Tuning a nanobody against a DUF2218 domain-containing protein

The target is a DUF2218 domain-containing protein from Actinoalloteichus: MTELISDHGGHESRAFVPTHRAARYAKQLTNHFGHRVDAEWHEPVGTVRFGEGGVAVLTAEEGGLRMVATAPGSEGLATVERVVGDHLLKFATQDELRVEWVRTP

The starting nanobody, numbered sequentially along its chain: QVQLVESGGGLVQPGGRLRLSCAASGFIFLFTDFQWYRQSPGTERELVAAISFPRNKTDYGDSVKGRFTISRDNAKTTVYLEMNSLKPEDTATYYCSADDFWGDYWGRGTQVTVSS

Modelled complex:
């Protein structure tokens, strides 16, 4: 586990958000961020690159939205978590989603 | 509390140089876009230069291209505007602005006066 985190950008956090609208939200988030940063949607996966700050990978799975954030440092990771989480909640006004990030050791 | 504080303005002769600084506090600096705007009395505020997260892509207004350079120093959380070959028409109040993922923010401005 620790070696994989080091090999994949140092710091990692994961969230799984139960929803029947996972694909809709993943695509919406990816396209939204693509106006500002390098983002690619290849269904069912969106990849959002915040340059030196980190990366978010958004995967529409059966039953929910999987979000994986990685960053070279813990402050960058916290920022990616906040940016992605806040915008998901902003888009999901009809759903009462909860985003719980779990840092991977 | 986020804050933008400009400095480095002043009086300079035509052909001269100035360096403006914008100290940014309370921002997640790496995740923030920064711009310089300017405004003369009776005119609309105009974009002078921008530096965009994450790749530091720069943009310039046509009237300053080739003469002005925007840059950022992450360690000092400061944005700069290097102004060369200054002209009387560059006289204005210069404002630092920032966009992060949550909002837009403005400094109070610093005066630049270019006169013979």
């Amino acid at each position: 586990m620790t070696e994989l985190i080091s090999d994949h950008g140092g710091h990692e956090s994961r969230a799984f958000v139960p929803t029947h609208r996972a694909a809709r939200y993943a695509k919406q988030l990816t396209n939204h961020f693509g106006h500002r940063v390098d983002a690619e949607w290849h269904e069912p996966v969106g990849t959002v690159r915040f340059g030196e700050g980190g990366v978010a990978v958004l995967t529409a799975e059966e039953g929910g939205l999987r979000m994986v954030a990685t960053a070279p440092g813990s402050e960058g990771l916290a920022t990616v978590e906040r940016v992605v989480g806040d915008h998901l909640l902003k888009f999901a006004t009809q759903d009462e989603l909860r985003v719980e990030w779990v840092r991977t050791p | 509390q986020v804050q933008l504080v400009e400095s480095g303005g002043g009086l300079v002769q035509p052909g001269g140089r100035l360096r403006l600084s914008c100290a940014a506090s309370g921002f997640i600096f790496l995740f923030t876009d920064f711009q310089w705007y300017r405004q003369s009395p009776g005119t609309e505020r105009e974009l002078v230069a921008a530096i965009s997260f994450p790749r530091n892509k720069t943009d310039y207004g046509d009237s300053v291209k080739g003469r002005f350079t925007i840059s950022r120093d992450n360690a000092k959380t400061t944005v700069y505007l290097e102004m060369n070959s200054l002209k009387p028409e560059d006289t204005a109040t210069y404002y630092c602005s920032a966009d992060d993922f949550w909002g837009d923010y403005w400094g109070r401005g610093t005066q630049v006066t270019v006169s013979s």

All structures and binding outcomes here are computed predictions, untested by experiment.

Will F to Y at position 101 let the binder engage the target more strongly in the model? Prediction: No, far less strongly. In the starting design, this CDR3 ring sits among target F33, R36, F50, V83 and H87, whereas the candidate has no reliable pose. The largely nonpolar pocket may have no place for an added hydroxyl.

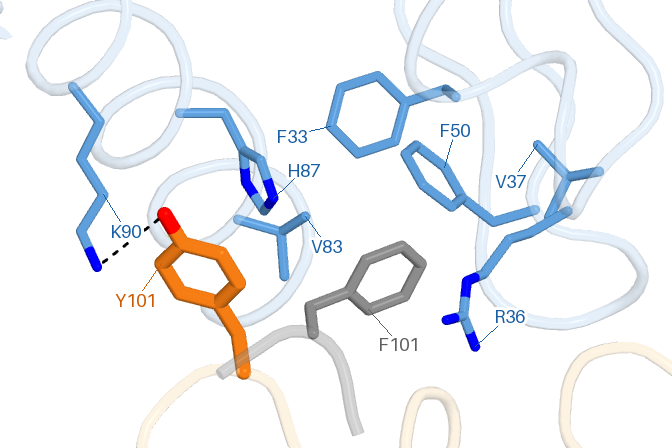
F to Y at position 101 near target F33, F50 and H87, with the old side chain gray, the new one orange and target residues blue. Here and below, any dashes link polar atoms that lie close in one sampled model; the discussion ignores those that don't recur across predictions.

Is F to I at position 101 expected to enhance binding? Prediction: No, it greatly reduces binding. The binder can no longer be placed with confidence. Isoleucine is still hydrophobic, so the pocket probably also depends on the size and flat shape of phenylalanine.

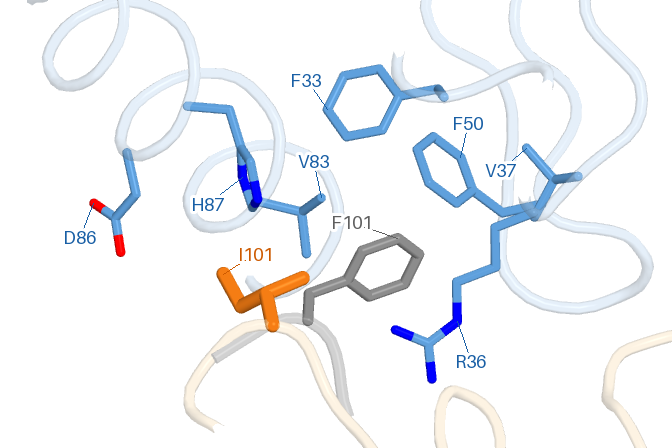
F to I at position 101, laid onto the earlier pose, with target F33, F50 and V83.

Say we engineer F to Y at position 31. Gain, loss, or no real change in predicted binding? Prediction: A large loss. The original CDR1 ring rests against target F50, G53, T79 and V80, and with tyrosine no convincing complex forms. The hydroxyl may crowd this site or be buried without a partner.

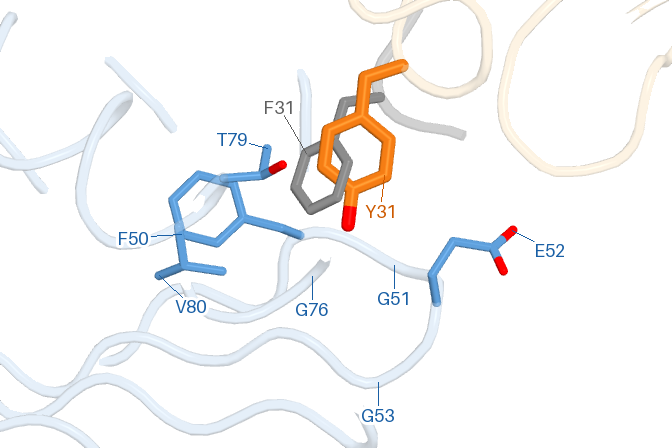
F to Y at position 31, with target F50, G53, T79 and V80.

True or false: W to F at position 102 would boost predicted affinity. Prediction: False; affinity goes down. The CDR3 tryptophan lies against target R82 and V83 and hydrogen bonds to D86. Phenylalanine touches target V83, D86 and H87 but has no ring NH to donate that bond, a likely reason for the decline. Binder I28 also loses touch with target T79.

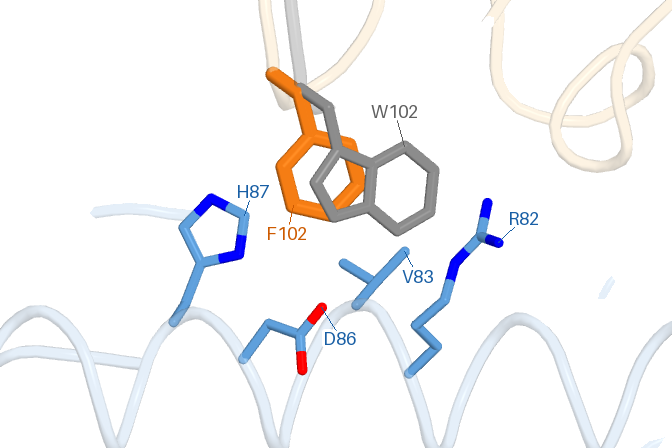
W to F at position 102, with target R82, V83, D86 and H87.

True or false: with I to T at position 28, the candidate is predicted to bind less tightly than the running best. Prediction: False; it binds more tightly. Isoleucine in CDR1 simply leans on target T79. Threonine keeps that contact and adds a hydrogen bond, plausibly a better match for a polar neighbour, while binder F31 gains contact with target G76. The mutation is carried forward.

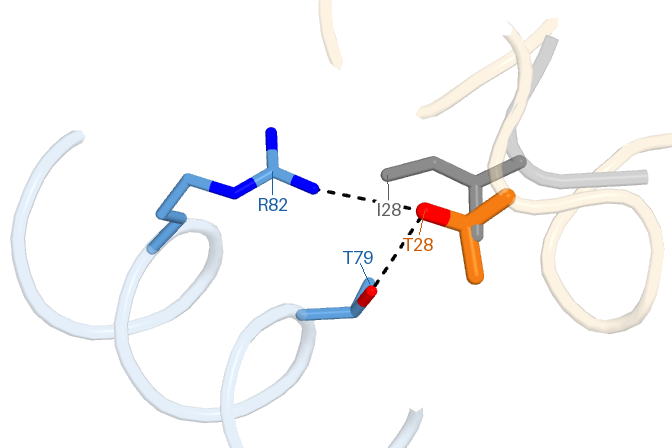
I to T at position 28, with target T79 and R82.

Does D to E at position 99 leave modelled binding better or worse than in the running best? Prediction: Neither; binding looks about equal. Both versions of this CDR3 residue make a backbone hydrogen bond to target R36, and the longer side chain adds no contact here. The running best keeps D99.

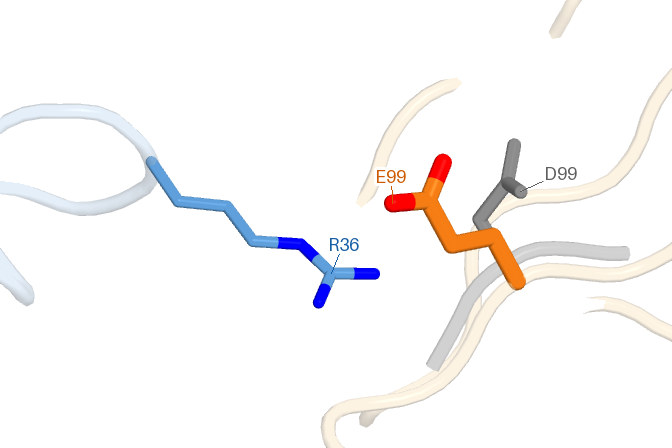
D to E at position 99, with target R36.

Will T to Y at position 28, T to K at position 32 and F to W at position 53 together strengthen predicted engagement? Prediction: No, it is far weaker. In the running best, T28 bonds to target T79, binder T32 has no lasting contact, and binder F53 meets target V37 and F50. The candidate has no dependable pose. Added bulk may be responsible, but no mutation can be singled out.

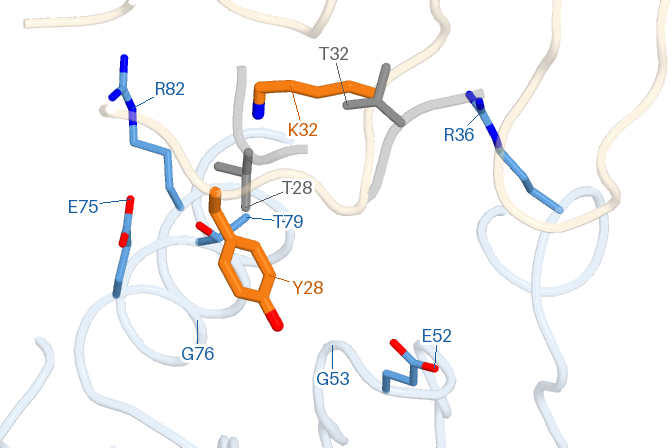
T to Y at position 28 and T to K at position 32, with target R36, E75 and T79.

Does F to H at position 53 enhance computed binding? Prediction: No, binding is essentially unaltered. Histidine gives up this CDR2 position's contacts with target V37 and F50. Binder P54 also leaves target V37, and binder D100 loses its backbone bond to target R36. In possible compensation, binder D99 forms a salt bridge with that arginine and binder L30 reaches target G53. The running best keeps F53.

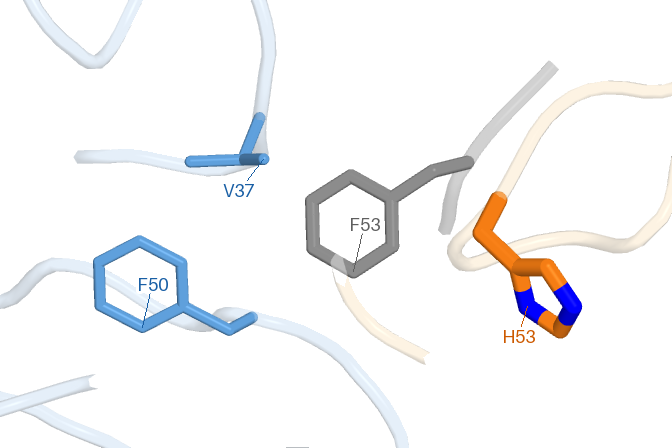
F to H at position 53, with target V37 and F50.

Say we introduce W to I at position 102. Gain, loss, or no real change in modelled binding? Prediction: A large loss. Tryptophan's contacts with target R82, V83 and D86 give way to an uncertain placement of the whole binder. Since phenylalanine costs less, a broad aromatic face probably matters alongside the hydrogen bond.

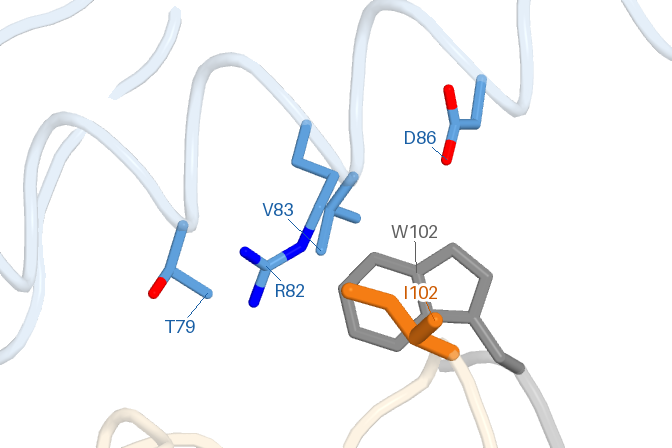
W to I at position 102, with target R82, V83 and D86.

True or false: F to Y at position 53 would raise predicted affinity. Prediction: False; affinity falls. Tyrosine stays against target F50 and hydrogen bonds to its backbone, but loses target V37. Binder P54 also loses that valine, and binder L30 parts from target E52. The new bond apparently does not repay the lost packing.

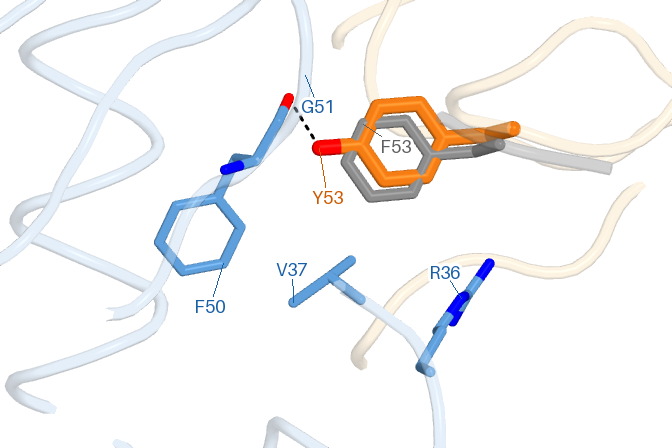
F to Y at position 53, with target V37, F50 and G51.

True or false: T to R at position 32 gives looser predicted binding than the running best. Prediction: True, it binds far less tightly. This CDR1 threonine has no stable target contact, so lost contacts do not explain why the candidate lacks a credible pose. A long, positive side chain may be unwelcome near target R36.

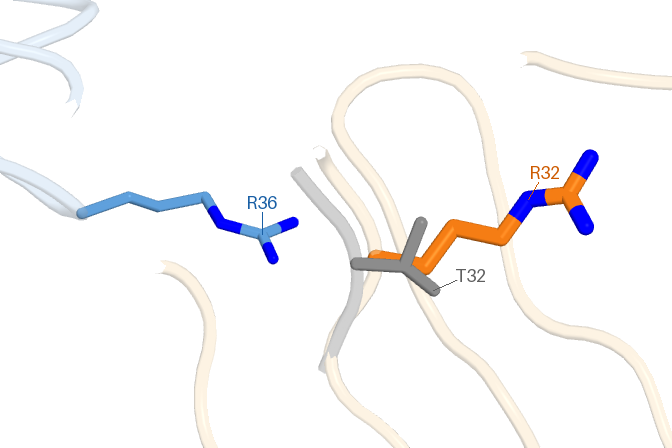
T to R at position 32, with target R36.

Does P to V at position 54 leave predicted binding better or worse than in the running best? Prediction: Better. Proline in CDR2 touches target V37 and G51, whereas valine keeps only V37, and binder L30 moves from target E52 to G53. These contacts do not clearly explain the gain, though removing proline's backbone constraint may let the loop settle. V54 joins T28 in the running best.

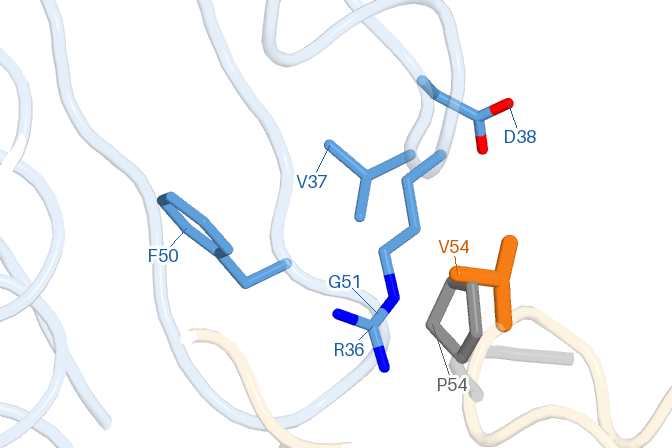
P to V at position 54, with target V37 and G51.

Will T to S at position 28, R to W at position 55 and F to P at position 101 let the modelled binder engage more strongly? Prediction: No, far less strongly. In the running best, T28 meets target E75 and T79, binder R55 forms a salt bridge with target D38, and binder F101 fills its pocket. The candidate cannot be reliably placed. Earlier results make the loss of F101 a suspect, although its effect is not isolated here.

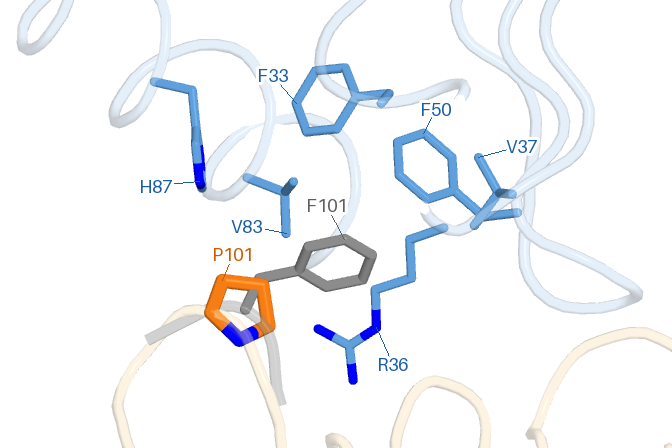
F to P at position 101, laid onto the earlier pose, with target F33, F50 and H87.

Do T to Q at position 28, L to D at position 30 and F to W at position 101 enhance predicted binding? Prediction: No, they sharply reduce it. No trustworthy pose remains. Glutamine may disturb the bond to target T79, aspartate puts a charge where leucine touches target G53, and tryptophan may overfill the pocket around target F33. Their contributions cannot be separated.

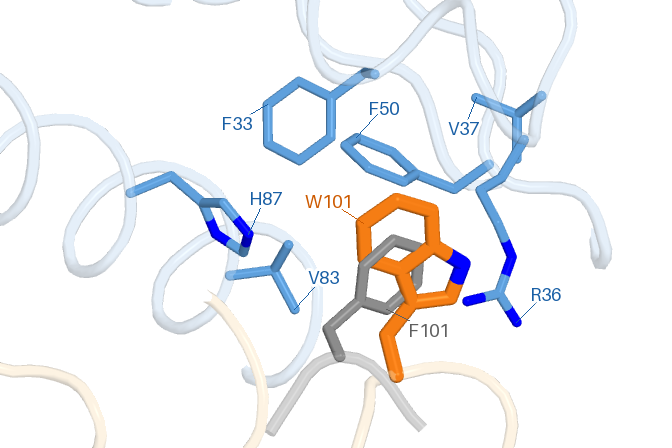
F to W at position 101, with target F33, F50, V83 and H87.

Say we combine T to V at position 32, S to R at position 52 and D to E at position 99. Gain, loss, or no real change in computed binding? Prediction: Gain. Binder positions 32 and 52 have no persistent target contact before or after. Binder E99 keeps the backbone bond to target R36 and adds packing and a salt bridge with it, while binder F53 gains target G51. Since E99 alone makes little difference in an earlier design, any benefit may depend on its companions or on binder V54. All three mutations are carried forward.

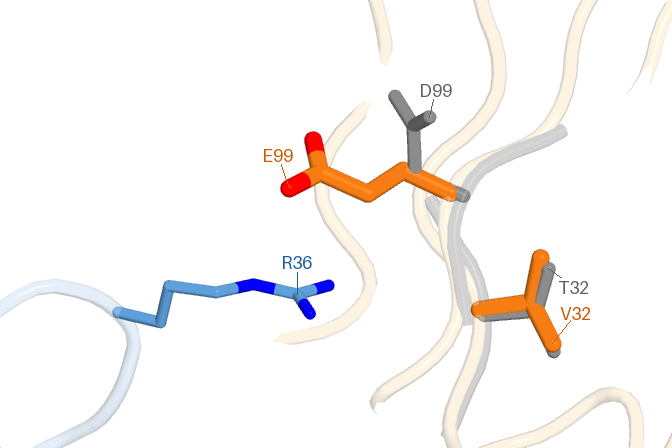
D to E at position 99 and T to V at position 32, with target R36.

True or false: D to V at position 33, F to L at position 53 and D to M at position 100 would boost expected affinity. Prediction: False; affinity drops steeply. In the running best, D33 forms a salt bridge with target R36, binder D100 makes a backbone bond to it, and binder F53 covers target V37, F50 and G51. The candidate finds no well-defined pose. Removing acids near the arginine is a plausible cause, but losing the ring may contribute.

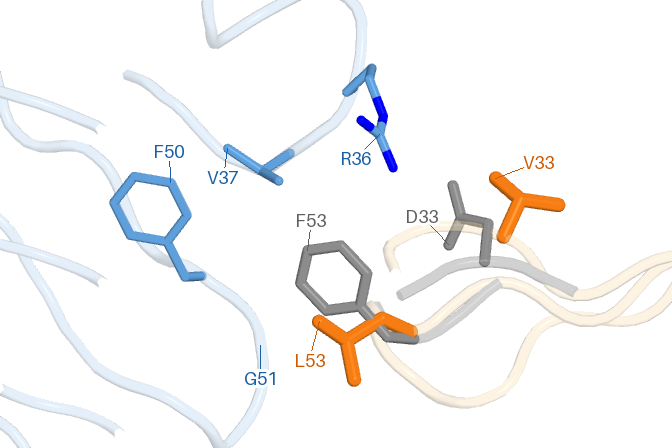
F to L at position 53 and D to V at position 33, laid onto the earlier pose, with target R36, V37 and F50.

True or false: with D to L at position 33 alone, the candidate is predicted to bind less tightly than the running best. Prediction: True, far less tightly. Leucine loses the salt bridge to target R36 and makes no consistent contact. The binder shifts, bringing its F27 against target E75 and its V32 against target R36, while its T28 loses target E75 and T79. The charge pair therefore seems to help hold CDR1 in position.

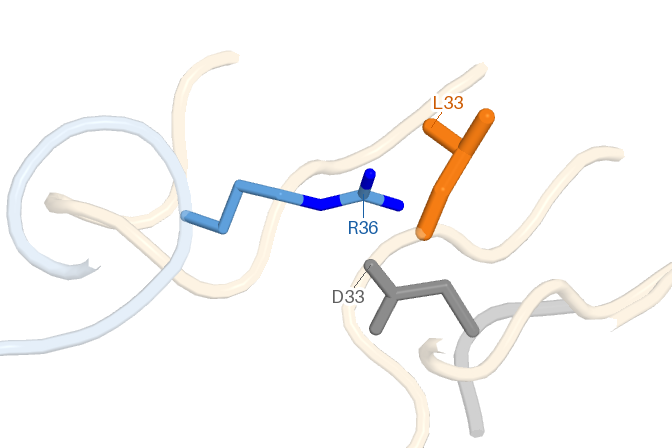
D to L at position 33, with target R36.

The best design overall carries T28, V32, R52, V54 and E99. It has a confidently modelled interface and is predicted to bind far better than the starting nanobody.

Its sequence is: QVQLVESGGGLVQPGGRLRLSCAASGFTFLFVDFQWYRQSPGTERELVAAIRFVRNKTDYGDSVKGRFTISRDNAKTTVYLEMNSLKPEDTATYYCSAEDFWGDYWGRGTQVTVSS

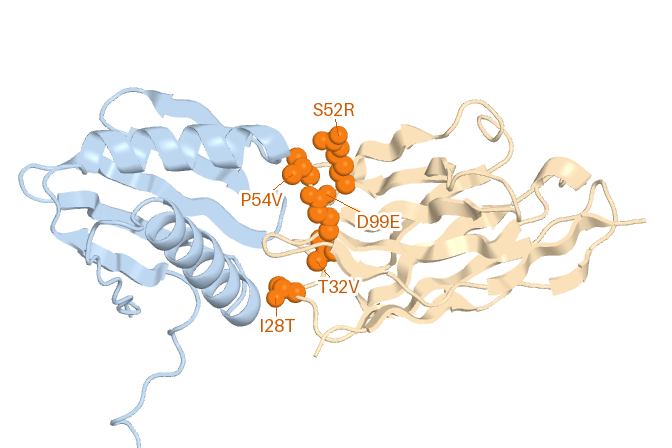
The whole final complex, with the target pale blue, the binder pale orange and the side chains that differ from the start as orange spheres.

The predictions favor a binder built around closely fitted aromatic side chains: phenylalanine at 101 among target F33, F50 and V83, phenylalanine at 31 against target F50, T79 and V80, and tryptophan at 102, lying on target R82 and V83 and bonding to D86. They also favor acids around target R36, with aspartate at 33 best supported. Glutamate at 99 is favored as part of a set with V32 and R52.

Around this core, the preferred binder has a small hydrogen-bonding threonine at 28 for target T79, and nonpolar phenylalanine at 53 and valine at 54 for target V37. Its R55 pairs with target D38, though that residue is never tested alone. The predictions argue against adding a hydroxyl to the rings at 31, 53 or 101, swapping the rings at 101 or 102 for isoleucine, placing arginine at 32, or trading the charge at 33 for a hydrophobic side chain.